# Reshaping a nanobody against a winged helix-turn-helix domain

Let's begin with the surface our nanobody covers: exposed loops carrying prolines and aspartates, beside the positively charged end of a helix. This patch belongs to a winged helix-turn-helix domain-containing protein from Pseudomonadota.

Here is the target: RARAEAGTEPQAAAPPAPRRAPDERRFAGFRLLPAERRLLDPAGAEVALTPMEFDLLLTLASNPGQVLTRDRLLRLTPGRPADPLDRSVDIRVTRLRRKLEPDPNNPTLIRTVRGQGYLFSPDG

And here is the starting nanobody: EVQLQESGGGLVQAGGSLRLSCAASGSISKFYIMGWYRQAPGKQREVVAVIYRNGRAYYVDSVKGRFTISRDNAKNTVYLQMNSLKPEDTAVYYCNVRDRSASSYEEWGKGTLVTVSS

Here is the predicted structure of the unmutated complex.
Amino acid sequence: RARAEAGTEPQAAAPPAPRRAPDERRFAGFRLLPAERRLLDPAGAEVALTPMEFDLLLTLASNPGQVLTRDRLLRLTPGRPADPLDRSVDIRVTRLRRKLEPDPNNPTLIRTVRGQGYLFSPDG
Amino acid sequence: EVQLQESGGGLVQAGGSLRLSCAASGSISKFYIMGWYRQAPGKQREVVAVIYRNGRAYYVDSVKGRFTISRDNAKNTVYLQMNSLKPEDTAVYYCNVRDRSASSYEEWGKGTLVTVSS
Repeated sequence: RARAEAGTEPQAAAPPAPRRAPDERRFAGFRLLPAERRLLDPAGAEVALTPMEFDLLLTLASNPGQVLTRDRLLRLTPGRPADPLDRSVDIRVTRLRRKLEPDPNNPTLIRTVRGQGYLFSPDG
Repeated sequence: EVQLQESGGGLVQAGGSLRLSCAASGSISKFYIMGWYRQAPGKQREVVAVIYRNGRAYYVDSVKGRFTISRDNAKNTVYLQMNSLKPEDTAVYYCNVRDRSASSYEEWGKGTLVTVSS
């Protein structure tokens, strides 16, 4: 029982989202708050992203409907992760999908464009 | 380490109902999403429904109106009430949890078979 309680700290402790968010982006019930570097899920709970995952998501969400090449996305990730394997755009997209997509294996929000890169589709 | 235990699968006639349960145990922390996926023979595993901690849910179109996902945060348990079952719903149903950590932790159950006979 102590093991379960240690692992079940309430998610609801996230601070209230700011009333003002002039650069806020909304997609699939999420709220992306660039100035605060926060992402809130549809329940209003904070989603923990690494700095590289956040920058990747912000880049994608800032270019909705635009196919972004892997090379372009790599230039936006300055190589600061603790693990060198996190420098791969594909690995970061996989991690983002697990946090954002209802079905990471059949993504609708962050789509792969085979041979080209990735496409952010906030409306589906 | 999180362990997932599914229950409630079985054989049911078309039009019938089943209720699946999945209890999460071990070092359970900040799961922000729990869900049910299914895999029919020869097909890829697909989402059925997912639920956030506050009870908001997502359903694949083919089950909307027939299936209801719910969760009991005190018991770390997710449920899937499946009504008006069709033979097309026959599959192994898997429980899944995902947390909000930077490492993108994910765990899958072993699965429970649901067979819907015509």

Every structure and outcome here is a computed prediction, and none comes from an experiment. Numbering runs sequentially along each chain, without an antibody scheme.

At the start, the binder's CDR2 lies against target Asp41, Pro42 and Ala43, while its framework meets target Pro102 and Asp103. In CDR3, binder Arg98 hydrogen-bonds to the target backbone, and Glu106 forms a salt bridge with the target's own Arg98. Each candidate is made from the current lead, the best design so far, and compared with it.

## Glycine 26 to arginine, arginine 56 to lysine, arginine 100 to lysine

This candidate ranks lower. In the lead, binder Arg56 touches target Pro42, binder Arg100 meets target Val47 and Ala48, and Gly26 has no lasting contact. Afterwards the binder cannot be placed reliably, so we can't single out a swap.

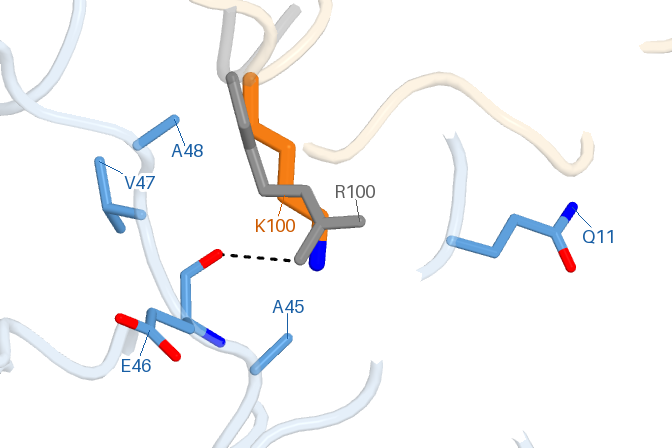
Arginine 100 to lysine, with the old side chain gray, the new one orange, and target residues including Val47 and Ala48 blue. Throughout, dashed lines are the polar contacts of just the one model drawn; some don't hold up in repeat predictions, and the text doesn't count them.

## Serine 104 to glycine

Computed binding goes down. Binder Ser104 only grazes target Lys99, and the glycine version has no dependable pose. Glycine may loosen CDR3, but the contacts don't settle it.

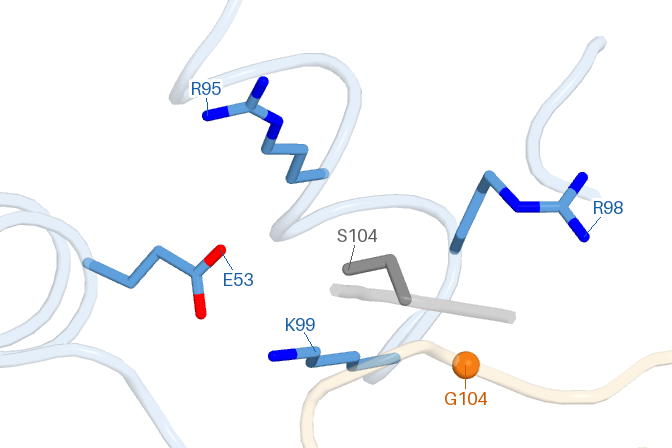
Serine 104 to glycine, with target Arg95, Arg98 and Lys99.

## Serine 29 to glycine, arginine 53 to methionine, serine 101 to asparagine

These swaps underperform in silico, so we keep the starting design. Of the three binder residues, only Ser101 even brushes the target, at Ala48 and Lys99. The new complex is too uncertain to reveal a cause.

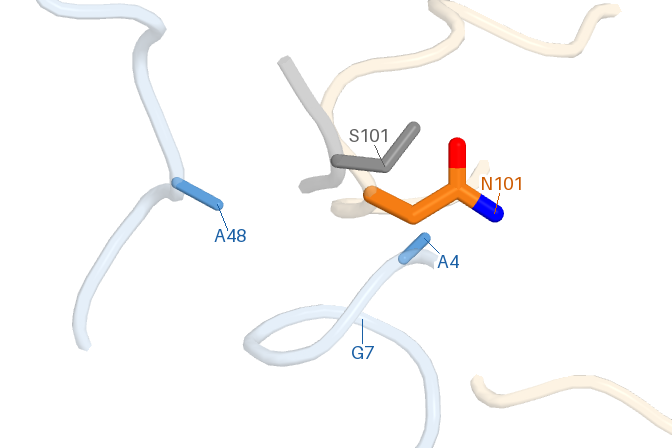
Serine 101 to asparagine, with target Ala4, Gly7 and Ala48.

## Arginine 100 to tyrosine

This candidate ranks higher and becomes the current lead. Like the arginine, binder Tyr100 rests on target Val47 and shares a backbone hydrogen bond with Ala48. It also lies against target Asp41 and hydrogen-bonds to it. A rigid ring with a polar tip plausibly suits a spot where a hydrophobic side chain neighbours a carboxylate.

The pose shifts too: binder Asn54 gains a hydrogen bond to the backbone of target Pro42, while binder Tyr52 leaves target Asp41.

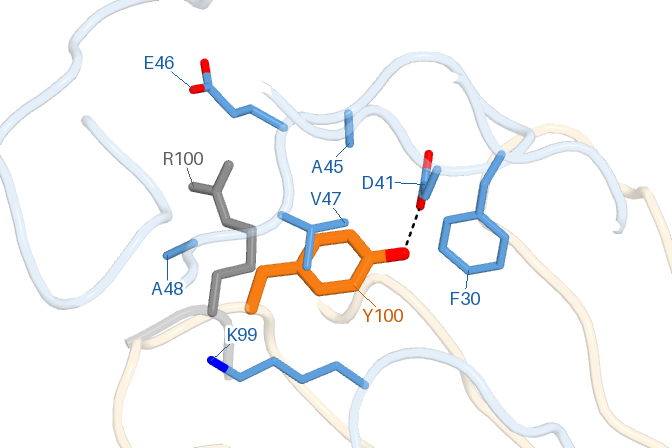
Arginine 100 to tyrosine, with target Asp41, Val47 and Ala48.

## Isoleucine 33 to methionine

Computed binding stays about level, and the swap is not kept. In the binder's CDR1, Ile33 has no consistent partner. Methionine skims target Lys99 through Pro102, apparently too lightly to matter.

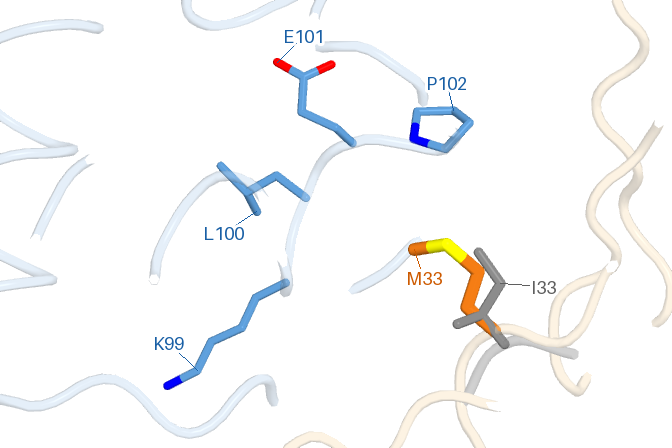
Isoleucine 33 to methionine, with target Lys99, Leu100, Glu101 and Pro102.

## Tyrosine 32 to asparagine

We expect a stronger binder here, and it takes the lead. Both CDR1 residues merely graze target Asp41, so any benefit seems indirect. Elsewhere, binder Arg45 gains a backbone hydrogen bond to target Asn106. Contacts seen at the start also return: binder Tyr37 against target Asp103, and binder Arg98 against target Pro104.

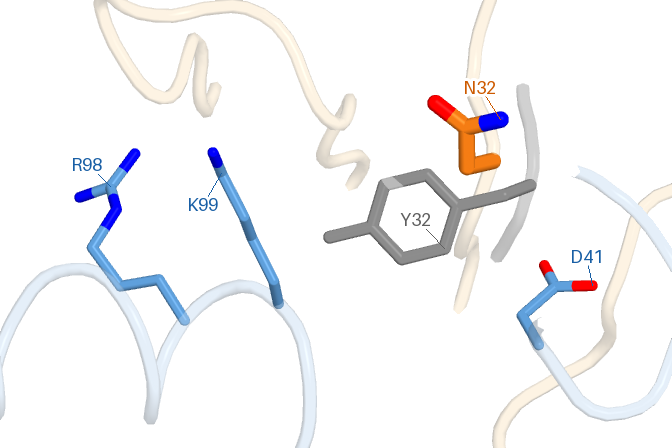
Tyrosine 32 to asparagine, with target Asp41, Arg98 and Lys99.

## Tyrosine 58 to isoleucine, tyrosine 100 to arginine, glutamate 106 to isoleucine

This combination ranks far lower. In the lead, binder Tyr58 leans on target Pro102, Tyr100 spans target Asp41, Val47 and Lys99, and Glu106 just reaches target Arg98. No trustworthy pose remains afterwards. Losing both rings could matter, but we can't apportion the blame.

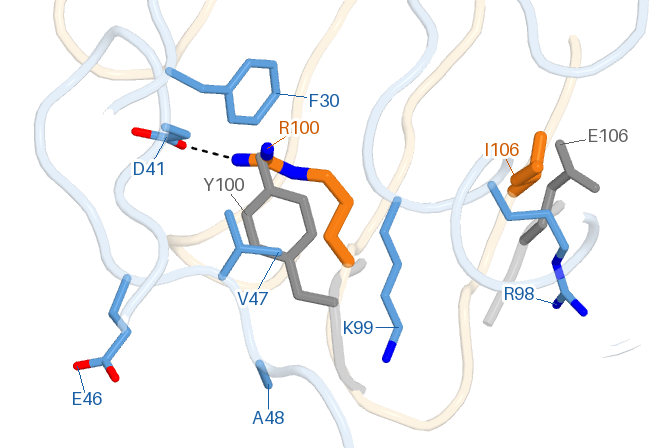
Tyrosine 100 to arginine and glutamate 106 to isoleucine, with target Asp41, Val47, Arg98 and Lys99.

## Lysine 30 to arginine, arginine 56 to lysine, serine 104 to aspartate

Computed binding goes up, and all three swaps carry forward. Binder position 30 has no stable contact either way, and position 56 stays against target Pro42. Now consider binder position 104. Serine simply rests on target Arg98; aspartate keeps that contact and adds a backbone hydrogen bond to it, plus a salt bridge with target Arg95. An acid facing a basic helix is the likeliest explanation, though this candidate doesn't isolate it.

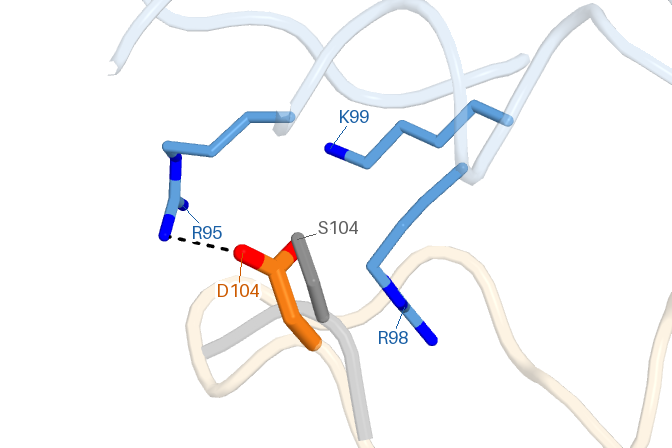
Serine 104 to aspartate, with target Arg95, Arg98 and Lys99.

## Arginine 98 to glutamine, aspartate 99 to asparagine, aspartate 104 to glycine

The prediction is a far weaker binder. Binder Arg98 loses its hydrogen bonds to the backbone of target Arg98, Glu101 and Pro102, and Asp104's salt bridge goes too. Binder Asp99 has no regular contact to lose. The nanobody sits differently, with none of the new residues engaged, perhaps because two anchors vanish together.

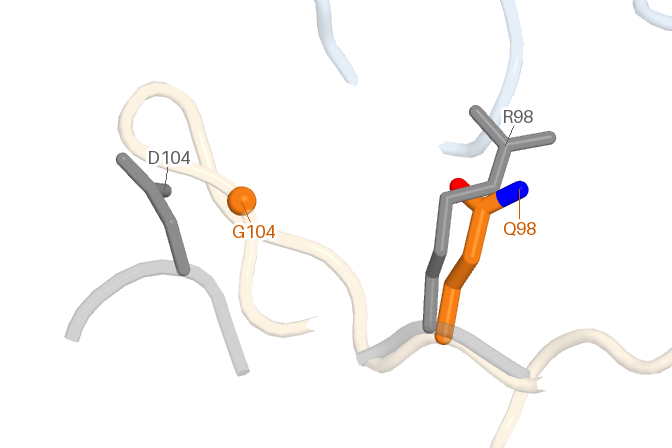
Arginine 98 to glutamine and aspartate 104 to glycine, with the old binder laid onto the new pose and no target residue close enough to draw.

## Asparagine 54 to leucine

Computed binding falls sharply. Either CDR2 residue sits against target Ala43. Binder Tyr52 picks up target Asp41, while binder Asp104 loses its packing against target Arg98. These modest changes don't explain so large a drop.

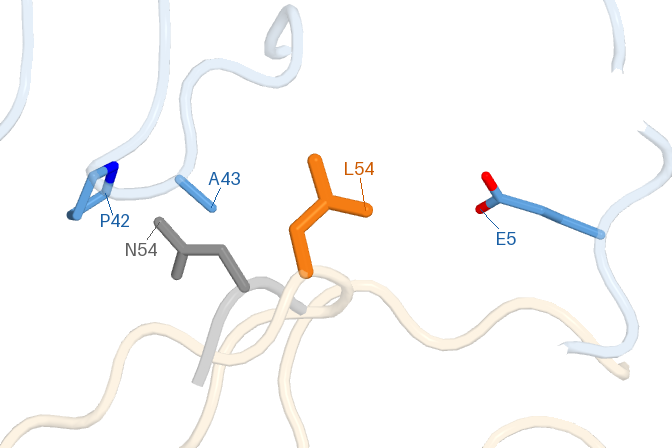
Asparagine 54 to leucine, with target Glu5, Pro42 and Ala43.

## Tyrosine 52 to alanine

This swap underperforms badly in silico. Binder Tyr52 lies against target Pro42, whereas alanine, in a different pose, only brushes target Leu85. Aromatic rings pair well with proline, so this one probably helps seat CDR2.

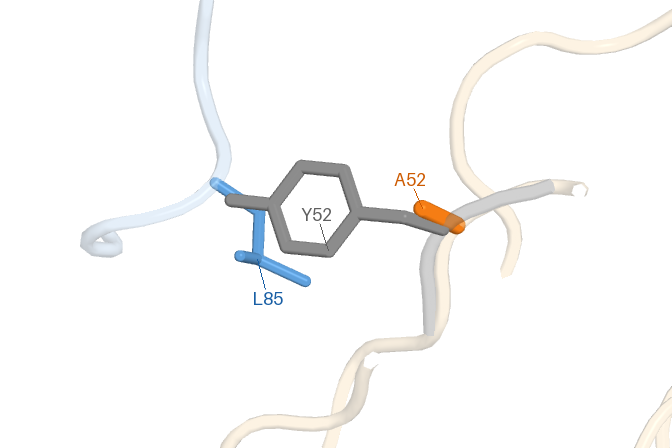
Tyrosine 52 to alanine, with target Leu85 and the old binder laid onto the new pose.

## Lysine 56 to arginine, tyrosine 100 to arginine, aspartate 104 to glycine

Together these rank far below the current lead. Binder position 56 still meets target Pro42. Binder Arg100 trades the ring's packing for a salt bridge with target Asp41, and Gly104 loses the bridge to target Arg95, scarcely reaching target Arg98. Either CDR3 swap could be costly.

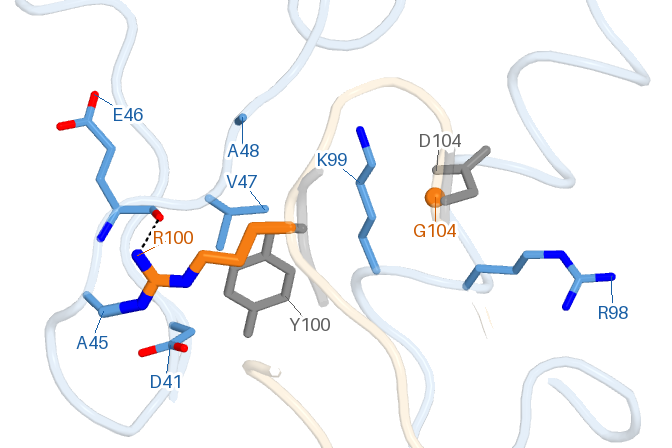
Tyrosine 100 to arginine and aspartate 104 to glycine, with target Asp41, Val47, Arg98 and Lys99.

## Tyrosine 100 to alanine

We expect a much weaker binder. Binder Ala100 touches target Lys99 and makes a backbone hydrogen bond with target Ala48, but the tyrosine's contacts with target Asp41 and Val47 disappear. The side chain seems to supply much of this position's value.

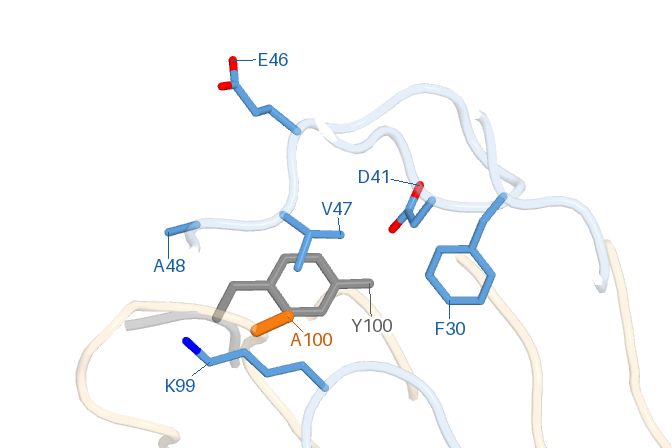
Tyrosine 100 to alanine, with target Asp41, Val47, Ala48 and Lys99.

## Tyrosine 52 to phenylalanine

This one ranks lower. Yet binder Phe52 keeps target Pro42 and adds target Phe30 and Asp41, while binder Asn54 gains a hydrogen bond to the Pro42 backbone. Binder Glu106, however, loses its salt bridge with target Arg98. The cause is unclear, but notice that extra contacts need not improve a design.

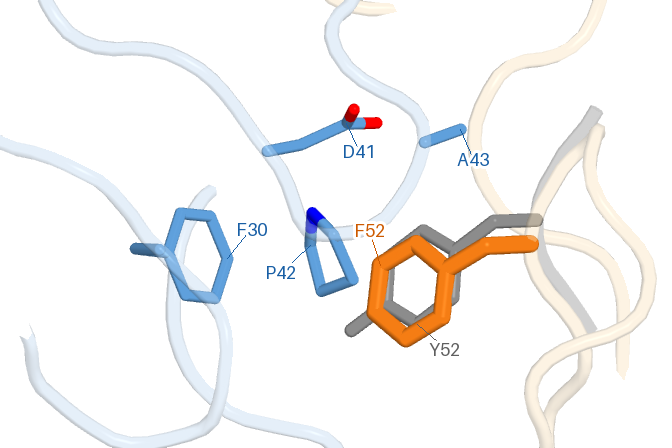
Tyrosine 52 to phenylalanine, with target Phe30, Asp41 and Pro42.

## Tyrosine 105 to tryptophan

Computed binding drops steeply. Binder Tyr105 grazes target Arg98, and tryptophan finds no lasting partner. Next door, binder Asp104 stops packing against target Arg98 and gains a salt bridge with target Lys99, but also nears the like charge of target Glu53. The bulkier ring may be displacing CDR3.

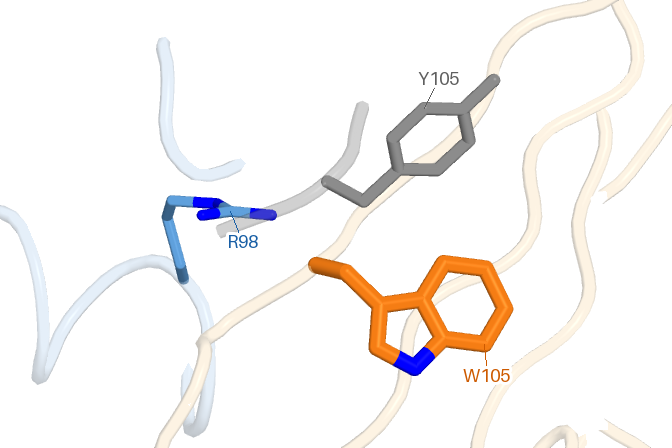
Tyrosine 105 to tryptophan, with target Arg98.

## Lysine 56 to arginine

The candidate ranks about the same, so lysine stays. Both binder side chains lean on target Pro42, which seems to accept either. Binder Glu106 loses its salt bridge with target Arg98 here too, suggesting that this bridge alone isn't decisive.

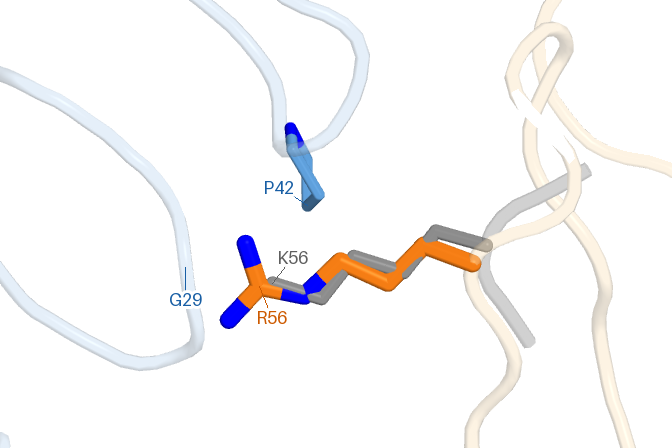
Lysine 56 to arginine, with target Gly29 and Pro42.

## Tyrosine 100 to arginine

On its own, this swap greatly underperforms in silico. Binder Arg100 forms a salt bridge with target Asp41 and hydrogen-bonds to the target backbone at Ala48 and Lys99, but lacks the ring's packing against target Asp41 and Val47. Packing is also lost between binder Val47 and target Pro102, and between binder Asp104 and target Arg98. Matching charge apparently cannot replace the tyrosine's fit.

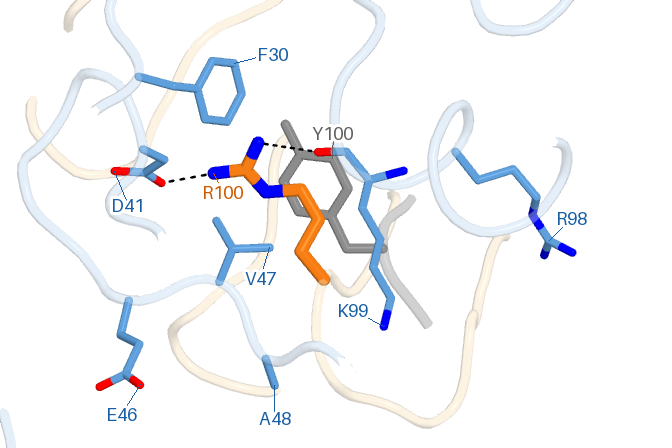
Tyrosine 100 to arginine, with target Asp41, Val47, Ala48 and Lys99.

## Asparagine 32 to valine

This candidate ranks much lower. Binder Asn32 lightly touches target Asp41 and Ala45; valine holds neither, and binder Lys56 comes away from target Pro42. Since asparagine outranks both tyrosine and valine, a small polar residue may favor the loop's shape, though the contacts say little.

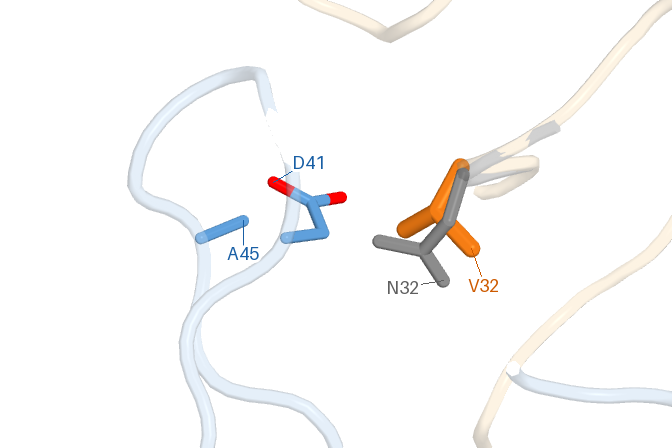
Asparagine 32 to valine, with target Asp41 and Ala45.

## What this target wants

The best design overall carries lysine 30 to arginine, tyrosine 32 to asparagine, arginine 56 to lysine, arginine 100 to tyrosine and serine 104 to aspartate. It ranks far higher than the start, and its interface is predicted with confidence.

Here is its sequence: EVQLQESGGGLVQAGGSLRLSCAASGSISRFNIMGWYRQAPGKQREVVAVIYRNGKAYYVDSVKGRFTISRDNAKNTVYLQMNSLKPEDTAVYYCNVRDYSASDYEEWGKGTLVTVSS

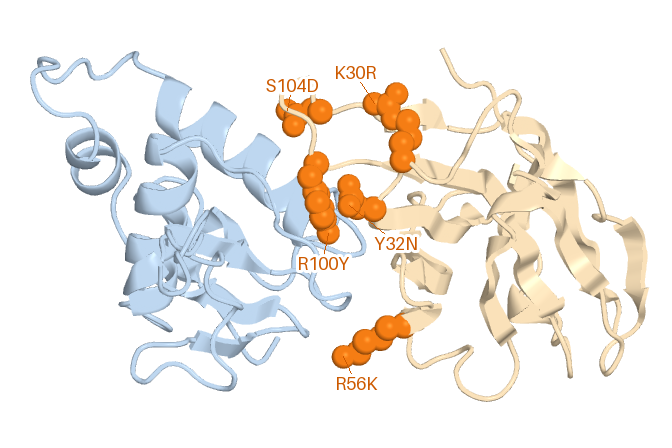
The whole final complex, with the target pale blue, the binder pale orange and the side chains that differ from the start as orange spheres.

So what do the predictions favor? In the binder's CDR3, the clearest preference is tyrosine at 100, covering target Asp41, Val47 and Lys99. They also appear to favor arginine at binder 98 for the target's backbone, and aspartate at binder 104 for its basic helix, although neither residue's contribution is isolated.

Around target Pro42 and Ala43, they favor a binder with an aromatic ring at 52, preferably tyrosine, asparagine at 54, and either lysine or arginine at 56. In CDR1, they prefer a small polar asparagine at 32. The binder's framework Tyr37, Arg45 and Val47 hold the target loop from Pro102 to Asn106, though no swap tests them.

The predictions argue against removing the binder's rings at 52 or 100, even for a salt bridge at 100. They also disfavor branched hydrophobic side chains at 32 and 54, glycine at 104 and tryptophan at 105. And take care with residues that hardly meet the target, because swaps there can lower computed binding sharply too.